Scientist: The target is a HEPN domain-containing protein from Methanomicrobiales: MRWRECVDRGFIRPDPRAKERVPGSLASAARFLRAAEKNVMIEEYEMAHLAAYNSAFRSIRAFLYAAGYVERSHACLITAVRHTEGDDPGVMNLANTFDKMRIARHNVQYSGSQVS

The starting nanobody, numbered sequentially along its chain, is: QVQLVESGGGMVQPGGSLRLSCAASGFSFLFYAMHWVRRAPGKGPEWVSTISGAGVLIYYADSVKGRFTISRDNAKNTLYLQMNSLKPEDTALYYCAKSKNPGSVDRYGIDYWGQGTQVTVSS

Predicted complex (target, then binder):
């Protein structure tokens, strides 16, 4: 979905208080990643993937908040971050990391991975 | 684009200590497990330690357990190795290495390495 469509459909909008959400979103990302790794320790791999996905999502959302926007649709999140921060290599690396984790999560759920 | 720069190596007497650092850039450091690998003179690479992105999962080679401590500071994008009770057999070039895939702690799934920092333990 393109940036213009995301804005026109109201999935992305400017918010004068968006930047205030940055510290909380980053703190949440760190907590979810820790939870993901604890689930790996107990071999709960599907829960670990879900927690890691949420961690990456909150980190990406924090970049959007820093740019002064909020999103109402996950489908528009990556597009919005690329549009607002598009030339920052760190932002692009994080967005690509998020996409890798989305694809892996879907494949695990779809494949019906075996539990021993 | 991905850069890993090790530092903190040097010469130390047996029983001494060193702290290695690795400055990381060009990737989302938080989400990748990091490794220390060493290469002793005339030998192939030997895995030393692994730490997960949030630091919950930590693994050590048997040869360094109890003497070495891996850590990371995600606010500074920096990996550390505290090396205590150093022995002559710890003499090696120490490399910082990045996991290929986010969330993986596989010590064989490495896609980037630094240039290394030399540690020499001599009597």
């Amino acid at each position: 979905m393109r940036w213009r469509e995301c804005v026109d459909r109201g999935f992305i909008r400017p918010d004068p208080r968006a930047k205030e959400r940055v510290p909380g979103s980053l703190a949440s990302a760190a907590r979810f990643l820790r939870a993901a790794e604890k689930n790996v320790m107990i071999e709960e791999y599907e829960m670990a993937h879900l927690a890691a996905y949420n961690s990456a999502f909150r980190s990406i959302r924090a970049f959007l908040y820093a740019a002064g926007y909020v999103e109402r649709s996950h489908a528009c999140l990556i597009t919005a971050v690329r549009h607002t921060e598009g030339d920052d290599p760190g932002v692009m690396n994080l967005a690509n990391t998020f996409d890798k984790m989305r694809i892996a999560r879907h494949n695990v759920q779809y494949s019906g991975s075996q539990v021993s | 684009q991905v850069q890993l720069v090790e530092s903190g190596g040097g010469m130390v007497q047996p029983g001494g200590s060193l702290r290695l650092s690795c400055a990381a850039s060009g990737f989302s450091f938080l989400f990748y497990a990091m490794h220390w690998v060493r290469r002793a003179p005339g030998k192939g690479p030997e895995w030393v330690s692994t730490i997960s992105g949030a630091g919950v999962l930590i693994y050590y080679a048997d040869s360094v357990k109890g003497r070495f401590t891996i850590s990371r500071d995600n606010a500074k994008n920096t990996l550390y190795l505290q090396m205590n009770s150093l022995k002559p057999e710890d003499t090696a070039l120490y490399y910082c290495a990045k996991s290929k895939n986010p969330g993986s702690v596989d010590r064989y799934g490495i896609d980037y390495w630094g240039q290394g920092t030399q540690v020499t333990v001599s009597s």

Colleague: All structures and binding outcomes here are computed predictions, not measurements.

Scientist: The first design makes the binder edits Ser28Phe and Leu57Phe. Ser28, in CDR1, touches target Leu94 and hydrogen-bonds to its backbone; Leu57, in CDR2, rests against target Val40 and Met41. True or false: these edits would favor binding.

Colleague: True, as predicted, and this becomes the running best. Phe28 meets target Ser59, Phe63 and Leu94, while Phe57 covers target Glu37, Val40 and Met41. Binder Leu30 gains target Ala29 and Ala30, though binder Gly55 loses its backbone hydrogen bond to Glu37. The rings probably bury more surface, but neither can be credited alone.

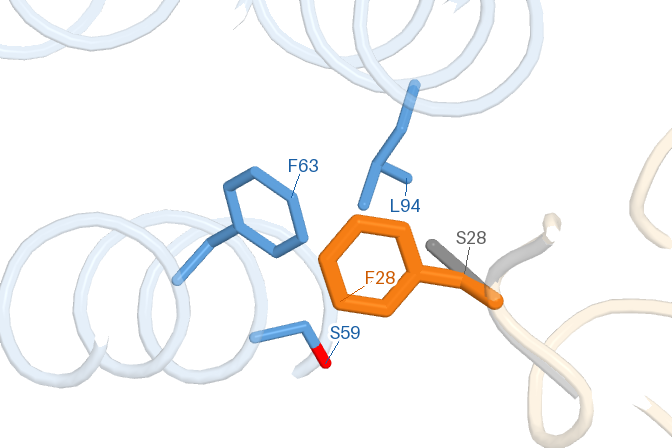
Ser28Phe with target Ser59, Phe63 and Leu94, showing the old side chain gray, the new one orange and target residues blue. In every panel, a dashed line is a polar contact in that particular model; the text follows the consensus of the predictions, so the two can differ.

Scientist: In CDR2, Gly55 grazes target Glu37. Binder Val56 touches target Arg34, Glu37, Lys38 and Met41, its backbone hydrogen-bonding to Glu37. Are Gly55Arg and Val56Asn likely to make the binder stickier?

Colleague: No, it is predicted to be far less sticky. No reliable pose emerges, so the new contacts are unknown. Losing valine's nonpolar packing may contribute.

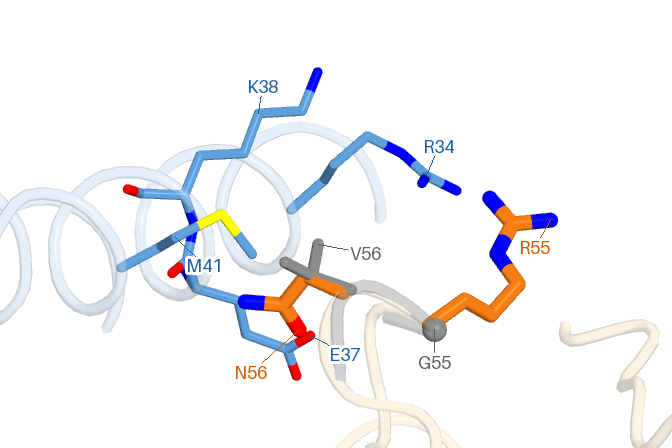
Gly55Arg and Val56Asn overlaid on the earlier pose, with target Arg34, Glu37, Lys38 and Met41.

Scientist: Binder Ala54 lies against target Leu33, Arg34 and Glu37 and, like Val56, bonds to Glu37 through its backbone. Does Ala54Val with Val56Pro gain or lose affinity?

Colleague: It loses much of its predicted affinity and cannot be placed with confidence. Proline has no backbone NH to offer the glutamate, and valine may crowd position 54.

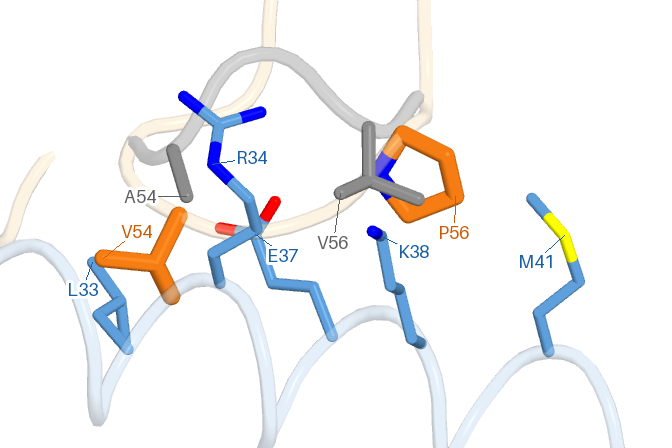
Ala54Val and Val56Pro overlaid on the earlier pose, near target Leu33, Arg34 and Glu37.

Scientist: Binder Tyr32, in CDR1, hydrogen-bonds to target Asn93, and binder Ser52, in CDR2, to target Glu37. Is Tyr32Asn with Ser52Lys affinity-enhancing, affinity-reducing or neutral?

Colleague: Strongly affinity-reducing in the prediction, with an uncertain pose. Asparagine may fall short of Asn93, and lysine, despite its complementary charge, may not fit where serine does.

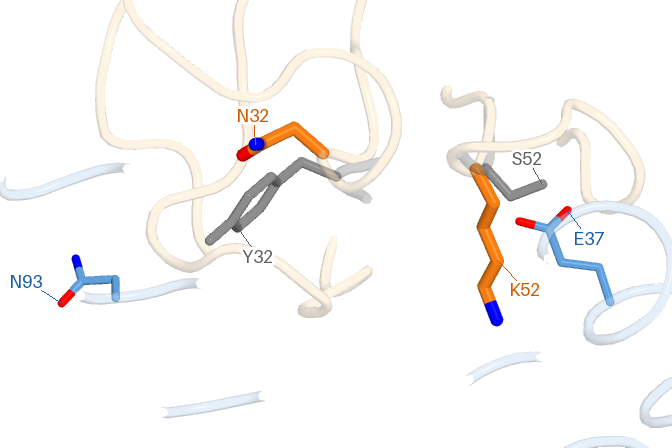
Tyr32Asn and Ser52Lys with target Glu37 and Asn93.

Scientist: Val105, in CDR3, has no consistent contact with the target. True or false: Val105Pro would favor binding.

Colleague: False; it is expected to disfavor binding. Proline makes no lasting contact either, but the binder shifts position. The contacts don't explain the loss; altered loop shape might.

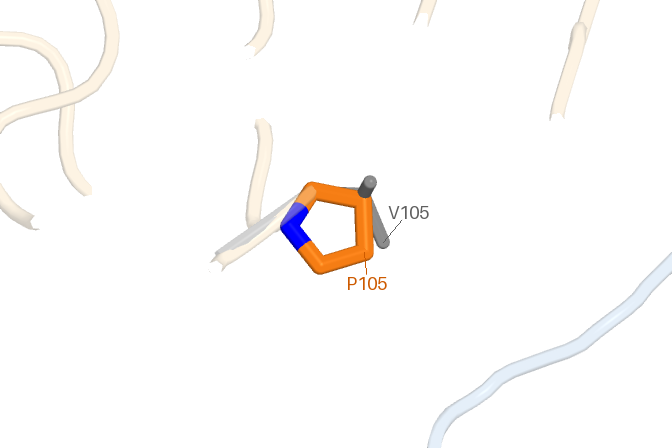
Val105Pro, with no target residue near enough to draw.

Scientist: Binder Phe28 contacts target Ser59, Phe63 and Leu94, while binder Val56 lies along the helix bearing target Glu37. Would Phe28Val with Val56Asn be stickier?

Colleague: No, it is modelled as much less sticky, without a dependable pose. Both edits plausibly sacrifice nonpolar packing, but their effects can't be separated.

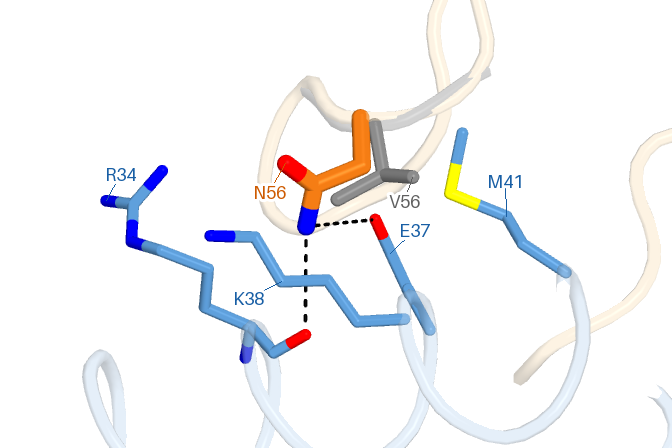
Val56Asn with target Arg34, Glu37, Lys38 and Met41.

Scientist: Leu30, in CDR1, sits against target Ala29, Ala30 and Leu33. Does Leu30Asn lose or gain affinity relative to the running best?

Colleague: Its predicted affinity drops sharply. Asn30 only brushes Leu33, suggesting that a polar amide suits this hydrophobic helical patch poorly.

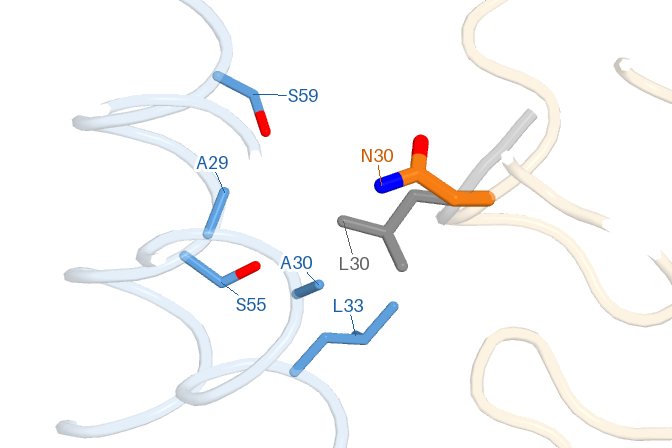
Leu30Asn with target Ala29, Ala30, Leu33, Ser55 and Ser59.

Scientist: Binder Gly53 and Val56 both hydrogen-bond to target Glu37 through their backbones. How would you categorise Gly53Asn with Val56Tyr?

Colleague: As greatly reducing computed affinity. The pose is unresolved, but larger side chains may distort the loop around the glutamate.

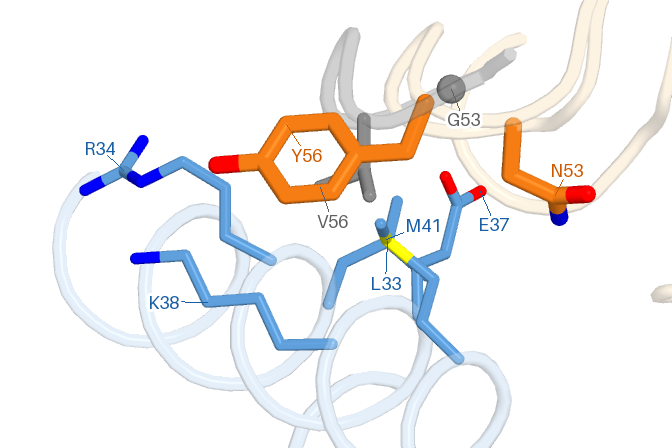
Gly53Asn and Val56Tyr with target Leu33, Arg34, Glu37, Lys38 and Met41.

Scientist: Binder Ala54 and Val56 together span the target helix from Leu33 to Met41. True or false: Ala54Met with Val56Ala would favor binding.

Colleague: False; predicted binding is far weaker, and no clear placement emerges. Methionine may be too long for its site, while alanine may leave a gap.

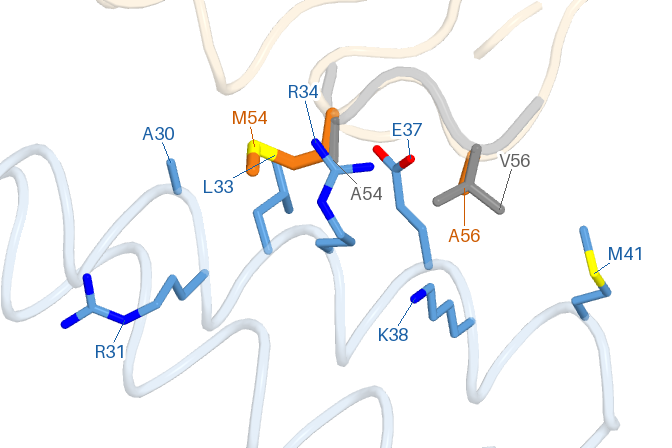
Ala54Met and Val56Ala overlaid on the earlier pose, near target Leu33, Arg34, Glu37 and Met41.

Scientist: Tyr32Gln replaces the partner of target Asn93, and Ala54Arg the residue against target Leu33, Arg34 and Glu37. Is that pair likely to be stickier?

Colleague: No, it is expected to be far less sticky, with no trustworthy pose. Arginine could crowd the helix or repel target Arg34, and losing tyrosine may also matter.

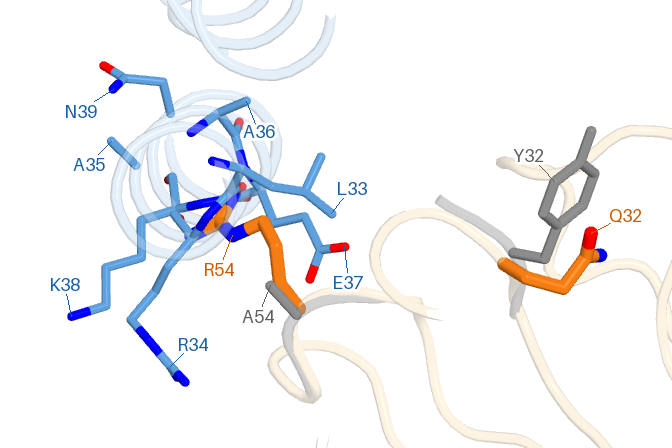
Tyr32Gln and Ala54Arg overlaid on the earlier pose, with target Leu33 through Asn39.

Scientist: Phe31, in CDR1, touches target Leu33, Ser55, Ala56, Ser59 and Leu94. Does Phe31His lose or gain affinity?

Colleague: It gains predicted affinity and is carried forward in the running best. His31 gives up Leu33, keeps the other contacts and hydrogen-bonds to Ser59. Binder Phe27 now reaches target Gly90, and binder Phe28 adds target Ile60 and Val91. A smaller, polar ring probably suits this serine-lined site better.

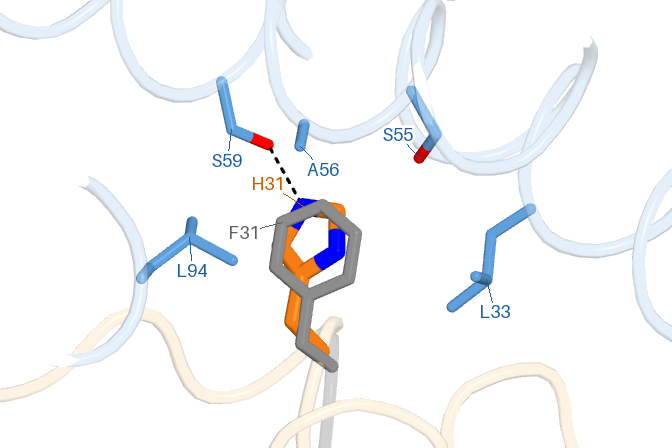
Phe31His with target Leu33, Ser55, Ala56, Ser59 and Leu94.

Scientist: Gly26, in CDR1, only skims target Asp88, Gly90 and Val91. Categorise Gly26Ala.

Colleague: Affinity-neutral, roughly, in the prediction, so glycine stays. Alanine skims the same residues, and its methyl apparently adds little at this edge.

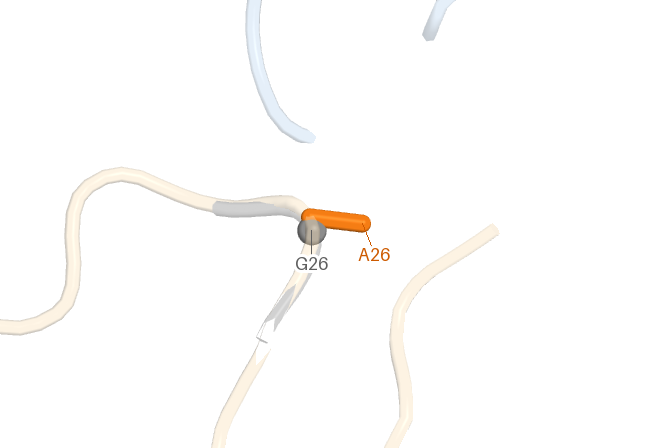
Gly26Ala, with no target residue near enough to draw.

Scientist: Binder Ser52 hydrogen-bonds to target Glu37, which binder Gly55 lightly touches. True or false: Ser52Arg with Gly55Lys would favor binding.

Colleague: False; it is predicted to disfavor binding heavily, and the pose is uncertain. Any attraction to the glutamate seems outweighed by bulk or a change in loop shape.

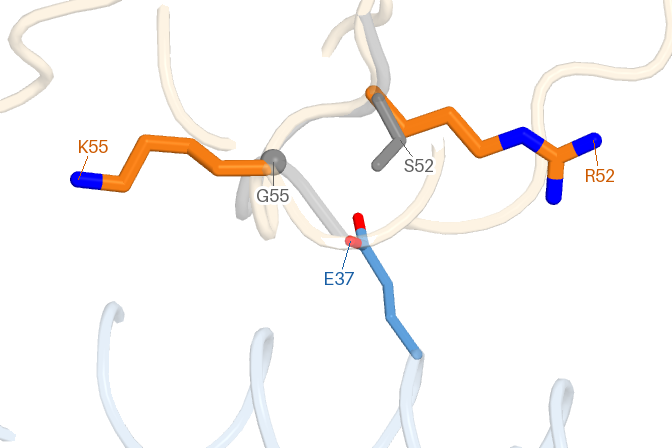
Ser52Arg and Gly55Lys overlaid on the earlier pose, with target Glu37.

Scientist: Binder Tyr32 now leans on target Asn93, hydrogen-bonding to it and to the backbone of target Leu94. Binder Gly55 still grazes target Glu37. Would Tyr32Glu with Gly55Ala be stickier?

Colleague: No, far less sticky, as modelled. Glu32 has no stable target contact, and Ala55 hardly reaches Glu37. Binder Phe27, His31 and Pro102 lose target Gly90, Ala56 and Leu94, respectively. Removing tyrosine may loosen this region, though Gly55Ala could share the blame.

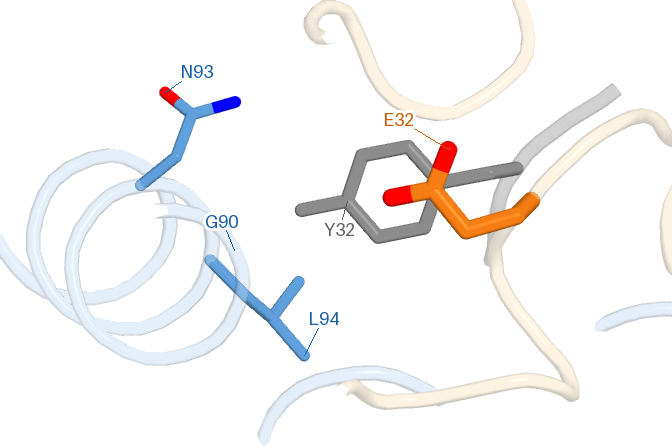
Tyr32Glu with target Gly90, Asn93 and Leu94.

Scientist: Gly55Tyr alone replaces that glycine at the fringe of target Glu37. Does it gain or lose affinity?

Colleague: It suffers a large predicted loss, leaving no convincing pose. Since glycine makes so little contact, its small size or backbone freedom is probably what matters.

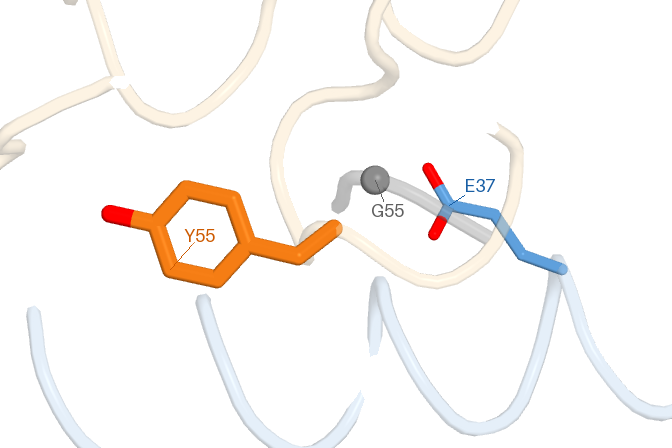
Gly55Tyr with target Glu37.

Scientist: Binder Phe57 covers target Glu37, Val40 and Met41, while Lys100, in CDR3, just reaches target Asn93. Categorise Phe57Gln with Lys100Ser.

Colleague: Strongly affinity-reducing, by prediction, with no reliable placement. Losing the ring over a nonpolar patch is a plausible cause, although neither edit appears alone.

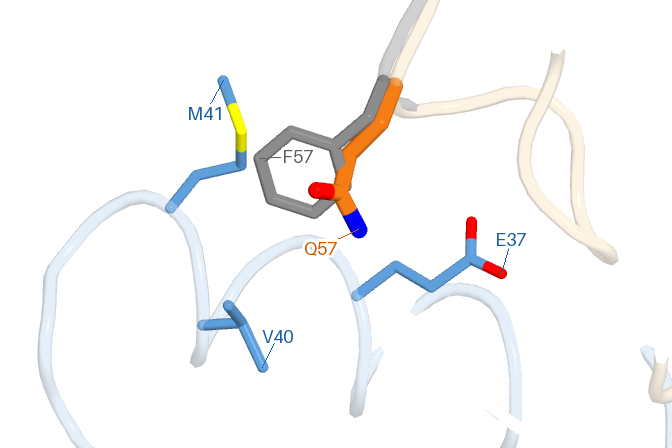
Phe57Gln with target Glu37, Val40 and Met41.

Scientist: Which design is best overall?

Colleague: The one carrying Ser28Phe, Phe31His and Leu57Phe. It is predicted to bind far better than the start, with moderate confidence in its interface. Its sequence is: QVQLVESGGGMVQPGGSLRLSCAASGFFFLHYAMHWVRRAPGKGPEWVSTISGAGVFIYYADSVKGRFTISRDNAKNTLYLQMNSLKPEDTALYYCAKSKNPGSVDRYGIDYWGQGTQVTVSS

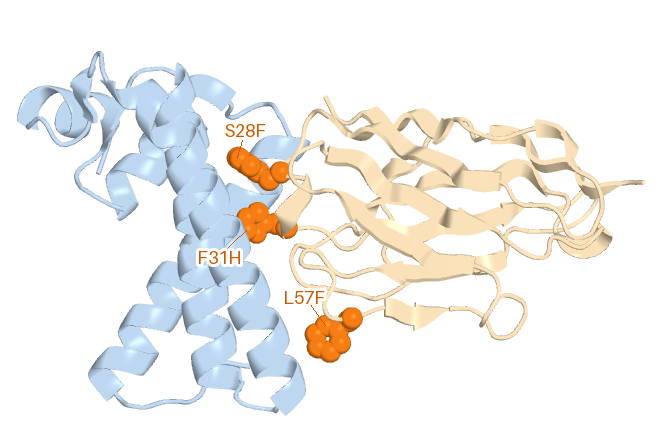
The final complex, with the target pale blue, the binder pale orange and the side chains from Ser28Phe, Phe31His and Leu57Phe as orange spheres.

Scientist: What does this target want from a binder?

Colleague: In CDR1, the predictions favor an aromatic ring at 28 against target Phe63 and Leu94, and a hydrophobic side chain at 30 against target Ala29, Ala30 and Leu33. Rings that also hydrogen-bond suit the next positions: histidine at 31 for target Ser59, and tyrosine at 32 for target Asn93 and Leu94. From CDR3, Pro102 adds packing against target Leu94 and Thr97.

In CDR2, they favor small residues at 52 to 55 and valine at 56, so that binder Ser52 and the loop backbone can hydrogen-bond to target Glu37. A hydrophobic ring at 57 covers target Val40 and Met41. They argue against asparagine at 30, proline at 105, and bulky or positively charged replacements at 52 to 55, though most of the CDR2 evidence, like that for Tyr32 and Phe28, comes from paired edits.